# Side-chain swaps in a nanobody against Arabidopsis OGG1

Target, N-glycosylase/DNA lyase OGG1 from Arabidopsis thaliana: MKRPRPTSQPSISSTVKPPLSPPVTPILKQKLHRTGTPKWFPLKLTHTELTLPLTFPTGQTFRWKKTGAIQYSGTIGPHLVSLRQRPGDDAVSYCVHCSTSPKSAELALLDFLNAEISLAELWSDFSKKDPRFGELARHLRGARVLRQDPLECLIQFLCSSNNNIARITKMVDFVSSLGLHLGDIDGFEFHQFPSLDRLSRVSEEEFRKAGFGYRAKYITGTVNALQAKPGGGNEWLLSLRKVELQEAVAALCTLPGVGPKVAACIALFSLDQHSAIPVDTHVWQIATNYLLPDLAGAKLTPKLHGRVAEAFVSKYGEYAGWAQTLLFIAELPAQKTLLQSFSQPINKLDESAEVNETSCDTLKP

Starting nanobody, numbered sequentially along the chain: QVQLVESGGGLVQPGGSLRLSCAASGFTFSSYDMTWVRQAPGKGPEWIATIGTAGDTMRDDSTKGRFTISRDNAKNTLYLQMTSLKPEDTALYYCAKEGYSDSSDYEPFDYRGPGTQVTVSS

Folding the sequences together gives this model.
Amino acid sequence: MKRPRPTSQPSISSTVKPPLSPPVTPILKQKLHRTGTPKWFPLKLTHTELTLPLTFPTGQTFRWKKTGAIQYSGTIGPHLVSLRQRPGDDAVSYCVHCSTSPKSAELALLDFLNAEISLAELWSDFSKKDPRFGELARHLRGARVLRQDPLECLIQFLCSSNNNIARITKMVDFVSSLGLHLGDIDGFEFHQFPSLDRLSRVSEEEFRKAGFGYRAKYITGTVNALQAKPGGGNEWLLSLRKVELQEAVAALCTLPGVGPKVAACIALFSLDQHSAIPVDTHVWQIATNYLLPDLAGAKLTPKLHGRVAEAFVSKYGEYAGWAQTLLFIAELPAQKTLLQSFSQPINKLDESAEVNETSCDTLKP
Amino acid sequence: QVQLVESGGGLVQPGGSLRLSCAASGFTFSSYDMTWVRQAPGKGPEWIATIGTAGDTMRDDSTKGRFTISRDNAKNTLYLQMTSLKPEDTALYYCAKEGYSDSSDYEPFDYRGPGTQVTVSS
């Protein structure tokens, strides 16, 4: 009896994977160039504009892997790239392992990182509107919102409903394995995300056998719905970048398995909808603590989802989704522990009678 | 009324084996995916494995090769076969019926049982 690839690492050979992978040699059609000894180049983003641990392992993507102590790797279309941040370096560095061209890979990477949006400018604006944001931002610089491919983002977040990170990651790895293999880094296989056509050749039964549970029906149903769109499903998804947020969310919610939270994730992380707020239990707690204290203790309902989203937009403006992303990251266990180590109790409670155990005349480690 | 009752836990030495059972009633068992979760003292819930209606499975890598999820739809029972047990496996183990949802984290597992304690120590 074979199960969907629950090994200690993804199977490189994928002999137990579905046999539906196309036999065609996509490399010839895409003219891919592979690099045996990659060169590293500076990216035009400093540590204050991009911090890898605050951007990639934070739940906005499940396709990027930590491939070294200071290195993350992933794919963007046909490009396989790595990023690293050396202590003491001003700029993040990147290298290209596979691409249609080095220039195309660089442009795709900058687009994927939303590099034309300045975090320094956004953080300044948010800090003026909310001093607590300013306090967090001093310690959590470089938490970017990515600009993912809409189909890739949609399928990843269909896997996320009522699910845990470990299981989501295994599901997304299976879906990724349906695409063109681009290379291996640090024991991980990297694939170009499969096309809509390739996804349409995987049955609900095949997804169920791979361990997707009831989500198998939603994925196949959504793929079928997208294939039925006049002009094509990828084009339909891309068109949602050009409409108002409410219209984009309504359109996404017509897809099987897409509710308000999943729609907001897709909108924020792939559709340039910078005011979208994916409301989960952490965001709900943040909202009731910060913005809507009269709702503390209440249960999150679909109606209250909209009120939370409106509260964030009212507070932070058209980039409220970026502000919410930082506030969410600040509540993650790793970042929460780090933030506590930077804080001095007296500074946090200047209006209270906190007692300083020393003279307060020197910095303490 | 949906009911899930776990059994088969207990004290076991490192390297030992246990088979946990989850007796289900109050719903059409064969129509739902079923999940084992564990929770150690002071830690959050940890997903172990899920088994689908057709017997398809997915499991967490941390217990790979040691834990096997299975189901008997005729007996309305979910199983977890545990082998090569380690002290780190000490936890409350419970089963959960998965809900169907097209949205979000405010729709938790429909139901879970009270759990059965597994303690691995010499």
């Amino acid at each position: 009896m074979k199960r969907p690839r629950p090994t200690s690492q993804p199977s490189i050979s994928s002999t137990v994977k579905p046999p539906l992978s196309p036999p065609v040699t996509p490399i010839l059609k895409q003219k891919l160039h592979r690099t045996g000894t990659p060169k590293w180049f500076p990216l035009k983003l400093t540590h204050t504009e991009l911090t890898l641990p605050l951007t990639f392992p934070t739940g906005q993507t499940f396709r990027w892997k930590k491939t070294g102590a200071i290195q993350y790797s992933g794919t963007i279309g046909p490009h396989l790239v790595s990023l690293r941040q050396r202590p003491g370096d001003d700029a993040v560095s990147y290298c290209v392992h596979c691409s249609t061209s080095p220039k195309s890979a660089e442009l795709a990477l900058l687009d994927f990182l939303n590099a034309e949006i300045s975090l320094a400018e956004l953080w300044s604006d948010f800090s003026k509107k909310d001093p607590r944001f300013g306090e967090l931002a001093r310690h959590l610089r470089g938490a970017r919102v990515l600009r993912q491919d809409p189909l890739e983002c949609l399928i990843q977040f269909l896997c996320s409903s009522n699910n845990n990170i470990a299981r989501i990651t295994k599901m997304v790895d299976f879906v990724s394995s349906l695409g063109l293999h681009l290379g291996d880094i640090d024991g991980f296989e990297f694939h170009q995300f499969p096309s809509l056509d390739r996804l349409s050749r995987v049955s609900e039964e095949e997804f169920r056998k791979a361990g997707f549970g009831y989500r198998a029906k939603y994925i196949t149903g959504t793929v079928n719905a997208l294939q039925a769109k006049p002009g094509g499903g990828n084009e339909w998804l891309l068109s949602l970048r050009k409409v108002e947020l409410q219209e984009a969310v309504a359109a996404l919610c017509t897809l099987p398995g897409v509710g308000p939270k999943v729609a907001a994730c897709i909108a924020l992380f792939s559709l340039d909808q910078h005011s979208a707020i994916p409301v989960d239990t952490h965001v709900w707690q943040i909202a009731t603590n910060y913005l809507l204290p009269d709702l503390a203790g209440a249960k999150l309902t679909p109606k209250l989802h909209g009120r939370v989203a409106e509260a964030f937009v009212s507070k932070y403006g058209e980039y409220a989704g970026w502000a919410q992303t930082l506030l969410f990251i600040a509540e993650l266990p790793a970042q929460k522990t780090l933030l506590q180590s930077f804080s001095q109790p007296i500074n946090k409670l200047d209006e209270s009678a906190e007692v300083n155990e020393t003279s307060c005349d020197t910095l303490k480690p | 009324q949906v009911q899930l009752v776990e059994s088969g836990g207990g004290l076991v030495q490192p390297g030992g084996s246990l088979r946990l059972s989850c007796a289900a009633s109050g719903f059409t068992f064969s129509s739902y995916d079923m999940t084992w979760v564990r929770q150690a003292p002071g830690k959050g819930p940890e997903w172990i494995a899920t088994i689908g209606t057709a017997g398809d499975t997915m499991r967490d890598d941390s217990t790979k090769g040691r834990f096997t999820i299975s189901r008997d739809n005729a007996k309305n029972t979910l199983y977890l076969q545990m082998t090569s047990l380690k002290p780190e496996d000490t936890a409350l183990y419970y089963c959960a019926k998965e809900g169907y949802s097209d949205s979000s984290d405010y729709e938790p597992f429909d139901y879970r049982g009270p759990g059965t304690q597994v303690t691995v120590s010499s």

All structures and binding outcomes here were computed, with no affinity measurements behind them.

## Design 1: D33E, R59Y, S101T, S103L

Four swaps spanned the nanobody's binding loops: D33E in CDR1, R59Y in CDR2, and S101T and S103L in CDR3. The original residues had no assignable contacts, because the starting nanobody could not be placed reliably on OGG1.

Predicted affinity increased, and this design became the baseline. E33 formed salt bridges with target R167 and R215 and lay against Y214. L103 met target G259, while Y59 and T101 only grazed target K170 and N162, respectively. Glutamate reaches farther than aspartate and plausibly suited the two arginines, although no swap was tested alone.

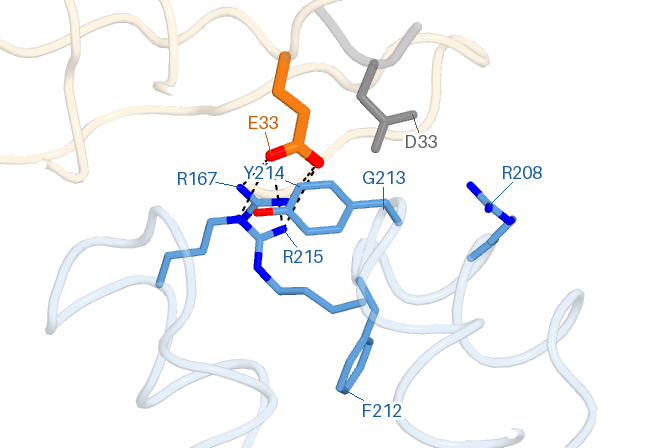
D33E near target R167, Y214 and R215, with the old side chain gray, the new one orange and target residues blue. These views use one predicted model apiece and draw its polar contacts as dashes; the discussion ignores those that don't recur across predictions.

## Design 2: E33D, Y59R, T101Y

E33D shortened the side chain bridging the target arginines, while Y59R and T101Y replaced residues at the fringe of target K170 and N162.

Predicted affinity was essentially unchanged, and the baseline stayed. The nanobody adopted a different pose at OGG1's N-terminus. D33 touched target T7 and hydrogen-bonded to S8, R59 paired backbones with target Q9, and Y101 engaged target K2 and R3. The tie therefore did not show that aspartate could replace glutamate at the arginines.

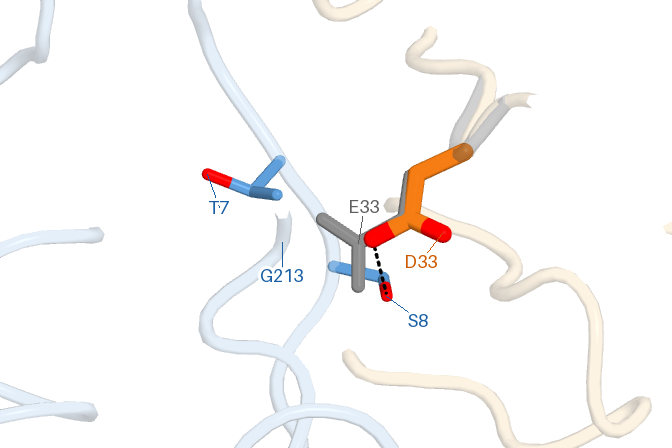
E33D near target T7, S8 and G213, with the old binder superimposed on the new pose.

## Design 3: Y59R, T101Y, L103S

Y59R and T101Y again altered the marginal contacts with target K170 and N162, now alongside L103S, which replaced the leucine resting on target G259.

The design underperformed in silico and was dropped. In a shifted pose, Y101 lay against target S161, Y214 and Y218, R59 brushed target K170, and S103 had no stable partner. Serine at 103 gave up a nonpolar contact, but its effect could not be separated from that of the bulkier residue at 101.

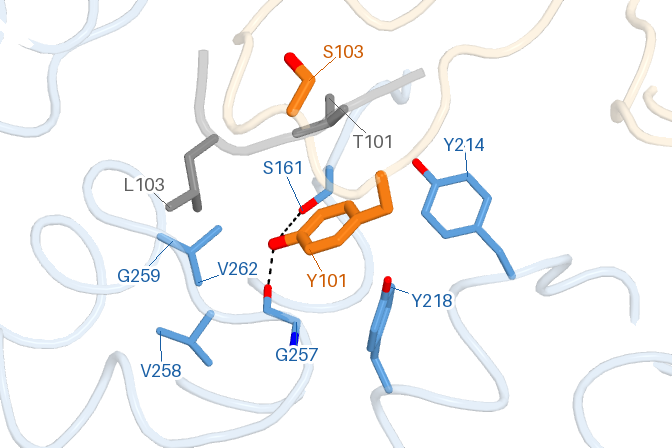
T101Y and L103S near target S161, Y214, Y218 and G259.

## Design 4: T50Q, D56T, M58W, G99N

Three swaps fell in CDR2, where T50 contacted target R167, D56 skimmed target R208, G211 and G213, and M58 nestled among target R167, K170, M171 and G211. G99N replaced a CDR3 glycine whose backbone hydrogen-bonded to target N162.

Predicted affinity decreased sharply, and the baseline was kept. No reliable pose remained. Three side chains had grown, so crowding was a possible cause, but no single swap could be blamed.

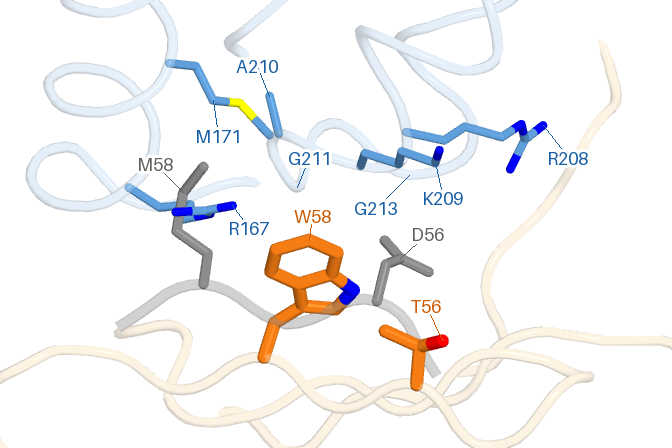
M58W and D56T near target R167, M171, R208 and G211.

## Design 5: Y59R, T101S, L103Y

L103Y put an aromatic ring where leucine had met target G259, while Y59R and T101S changed the light contacts with target K170 and N162.

The design performed comparably in silico and was not adopted. After a pose shift, R59 grazed target K170, S101 target N162 and Y214, and Y103 target P260. Such glancing contacts probably contributed little.

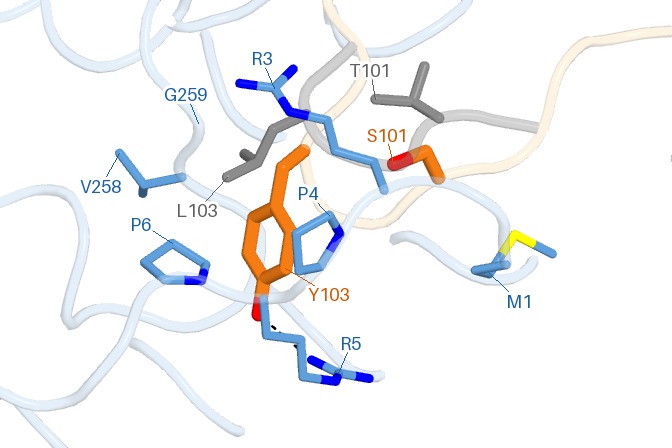
L103Y and T101S near target M1, R3, V258 and G259.

## Design 6: G99Q, S104Y, P108T, F109Q

All four swaps lay in CDR3. G99 had hydrogen-bonded to target N162, P108 and F109 had rested on target N163 and N164, and S104 had lacked a steady partner.

Predicted affinity stayed about level, leaving the baseline in place. In the shifted pose, Q99 kept the backbone bond, Y104 met target P260 and P302, and Q99, T108 and Q109 reached OGG1's terminal P365. Nanobody E98 also gained a salt bridge with target K364. New contacts may have offset those surrendered at the asparagine loop.

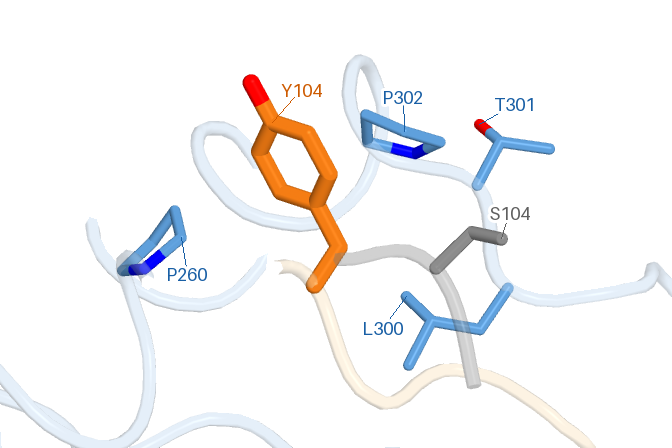
S104Y near target P260, L300, T301 and P302.

## Design 7: Y59R, T101S, L103S, F109W

Three swaps restored starting residues at positions that had touched target K170, N162 and G259. F109W enlarged the ring lying on target N164.

This combination outperformed the baseline in silico and replaced it, carrying forward only D33E and F109W. The pose shifted: W109 lay on target N164, S101 settled against target Y214, and nanobody Y106 left target L300 and H305. R59 and S103 made only faint contacts. The broader indole may have covered the asparagine better, though the reversions could also have contributed.

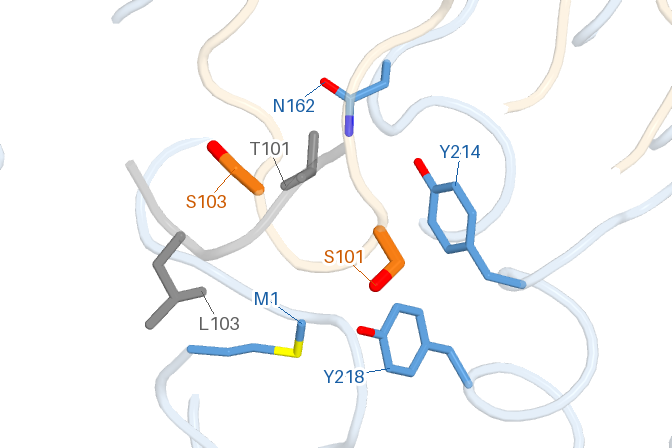
T101S and L103S near target N162, Y214 and Y218, with the old binder superimposed on the new pose.

## Design 8: G52S, R59Y

In CDR2, G52S added a side chain where glycine had no consistent contact, and R59Y replaced an arginine just touching target K170.

The pair was expected to reduce affinity and was discarded. The nanobody took a different pose, with S52 skimming target R167 and G213 and Y59 still near target K170. Because Y59 had been accommodated earlier, lost room or flexibility at 52 seemed the likelier cause.

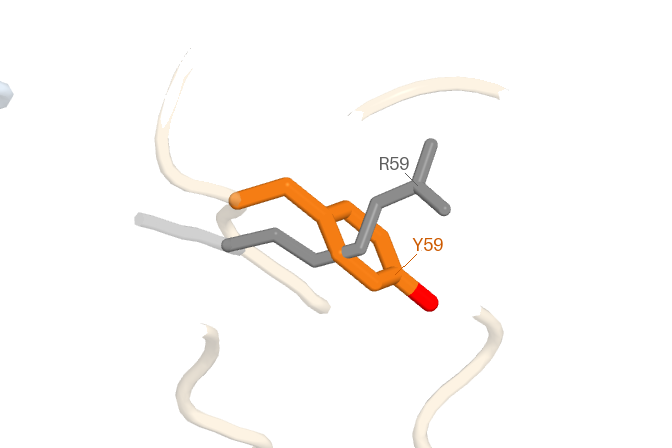
R59Y, with no target residue close enough to be drawn.

## Design 9: Y100H

Y100H changed a single CDR3 residue, whose backbone had hydrogen-bonded to target N162.

Predicted affinity increased, and H100 joined the baseline. The pose shifted, but histidine made the same backbone bond, so the contacts did not explain the gain.

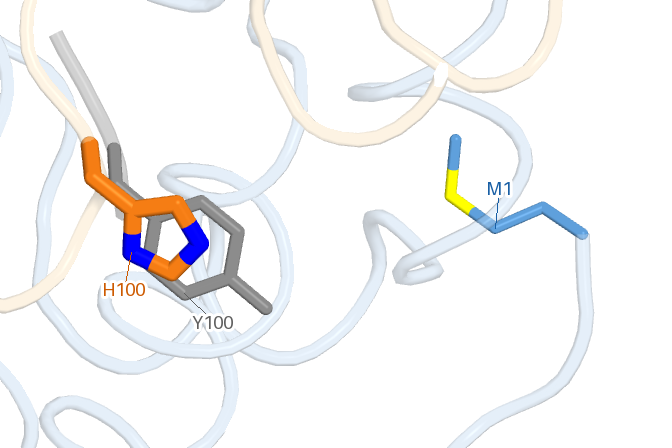
Y100H near target M1.

## Design 10: K97R, H100Y, W109F

K97R changed a CDR3 residue without a stable target partner. H100Y and W109F reverted the residues contacting target N162 and N164.

The design underperformed by a wide margin in silico and was rejected. In a shifted pose, Y100 lay against target Y214, while R97 and F109 had no lasting contact. Nanobody S101 lost target Y214, and Y106 lost target N162 and N163. Disengagement from the asparagine loop probably drove the decline.

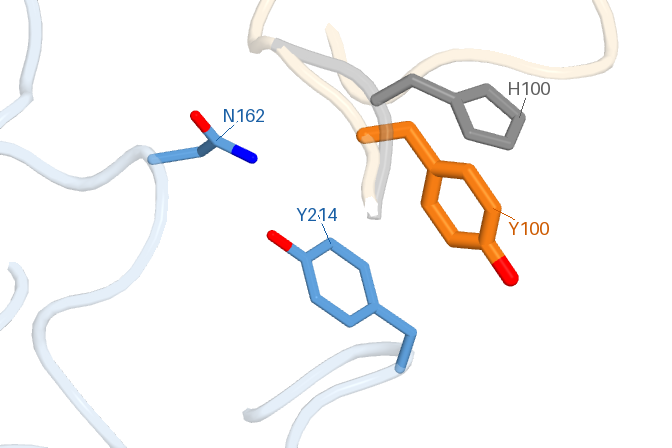
H100Y near target N162 and Y214.

## Design 11: G52T, W109F

G52T placed a branched side chain at a position without steady contact, and W109F shrank the ring on target N164.

Predicted affinity decreased steeply, so the baseline stood. The nanobody could no longer be placed with confidence. Added bulk at 52, reduced cover of target N164, or both could have been responsible.

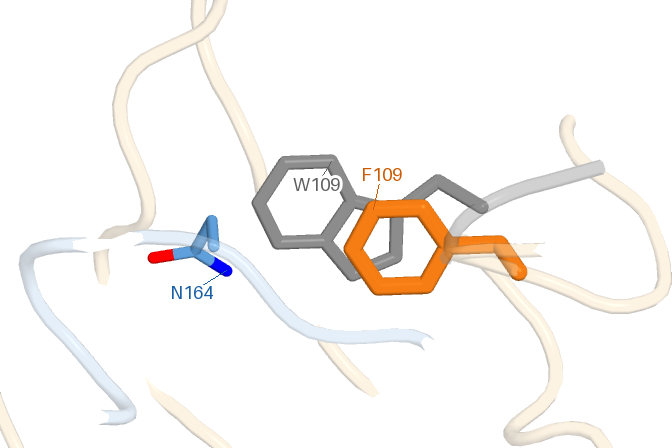
W109F near target N164, with the old binder superimposed on the new pose.

## Design 12: G99S

G99S replaced a glycine that only brushed target N162 in this baseline.

The swap was expected to reduce affinity greatly and was not kept. S99 grazed target N162 and Y214 in a shifted pose. Nanobody H100 lost its bond to target N162, and E33 and S101 came off target Y214, despite new hydrogen bonds elsewhere. Glycine may have permitted a loop shape this baseline needed, although glutamine had been tolerated in the remodelled CDR3 of design 6.

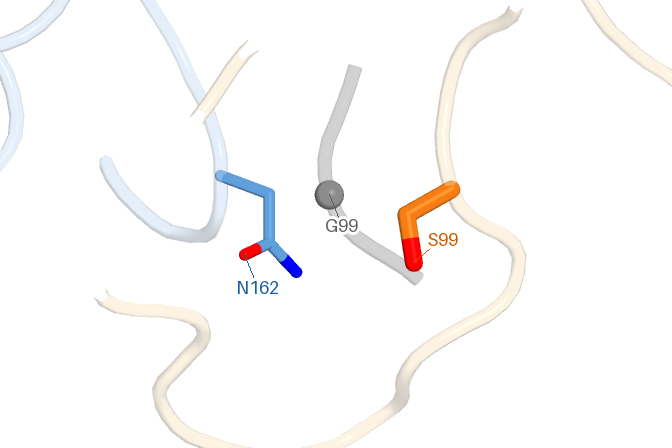
G99S near target N162.

## Design 13: D105S

D105S removed a negative charge from a CDR3 position lightly touching target T281.

Predicted affinity hardly moved, and the baseline was retained. S105 kept that light contact, suggesting that the charge mattered little. Nanobody E107 and P108 gained contacts with target H282 and N164, while E33 and Y106 lost theirs with target Y214 and N163.

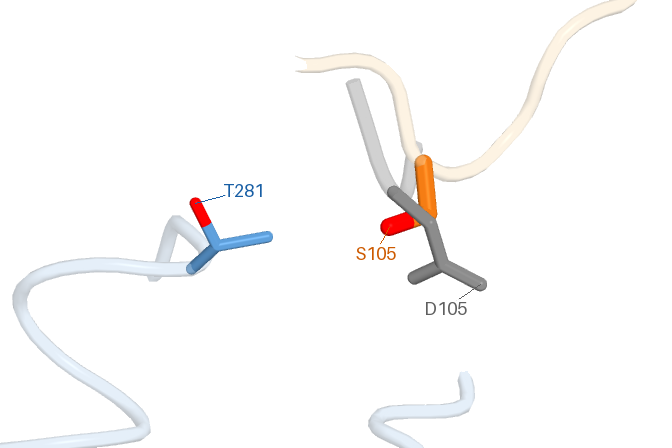
D105S near target T281.

## Design 14: S103F, W109F

S103F enlarged a residue at the edge of target N162, and W109F reduced the ring covering target N164.

In silico, the pair underperformed badly and was set aside. F103 reached target P302, and nanobody S101 and D102 hydrogen-bonded to target Y218. However, F109 scarcely met target N164, Y106 left target N162 and N163, and E107 lost its bond to target T281. The new contacts apparently could not compensate.

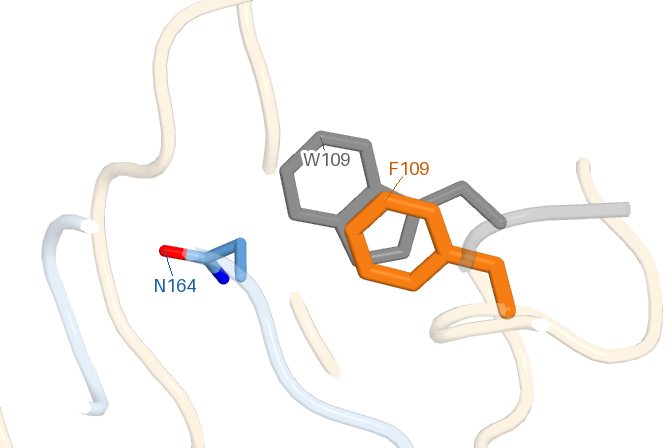
W109F beside target N164, with the old binder overlaid on the new pose.

## The best design and what the predictions favored

Design 9, carrying D33E, Y100H and F109W, was best overall. It far outperformed the start in silico, with a moderately confident interface.

Final sequence: QVQLVESGGGLVQPGGSLRLSCAASGFTFSSYEMTWVRQAPGKGPEWIATIGTAGDTMRDDSTKGRFTISRDNAKNTLYLQMTSLKPEDTALYYCAKEGHSDSSDYEPWDYRGPGTQVTVSS

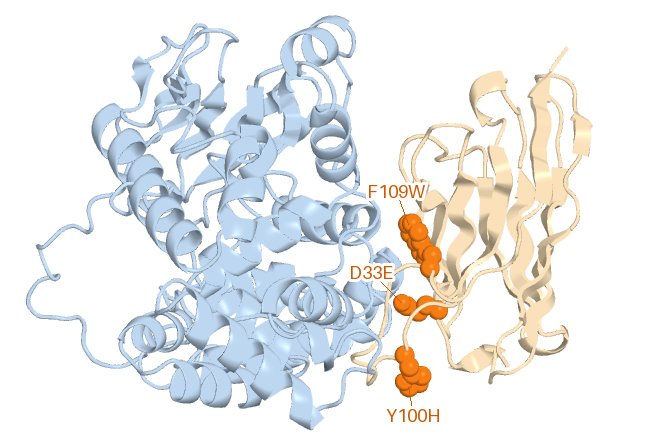
The final complex, with OGG1 pale blue, the nanobody pale orange and side chains differing from the start as orange spheres.

The predictions favored acidic residues facing OGG1's basic helices: E33 against target R167 and R215, and framework D61 against target K170. Nanobody W47, T50 and M58 supplied aromatic, compact and flexible nonpolar packing across the target's N164–M171 stretch. D56 hydrogen-bonded to the backbone of target G213, and the small S101 lay against target Y214.

At OGG1's N162–N164 loop, the favored nanobody offered a backbone hydrogen bond from H100 and broad aromatic surfaces from Y106 and W109, with E107 also bonding to target T281.

The predictions argued against replacing nanobody G52 or G99, enlarging several CDR2 side chains together, or returning W109 to phenylalanine, although only G99S was tested alone. New peripheral contacts never raised predicted affinity when they came at the expense of the asparagine loop.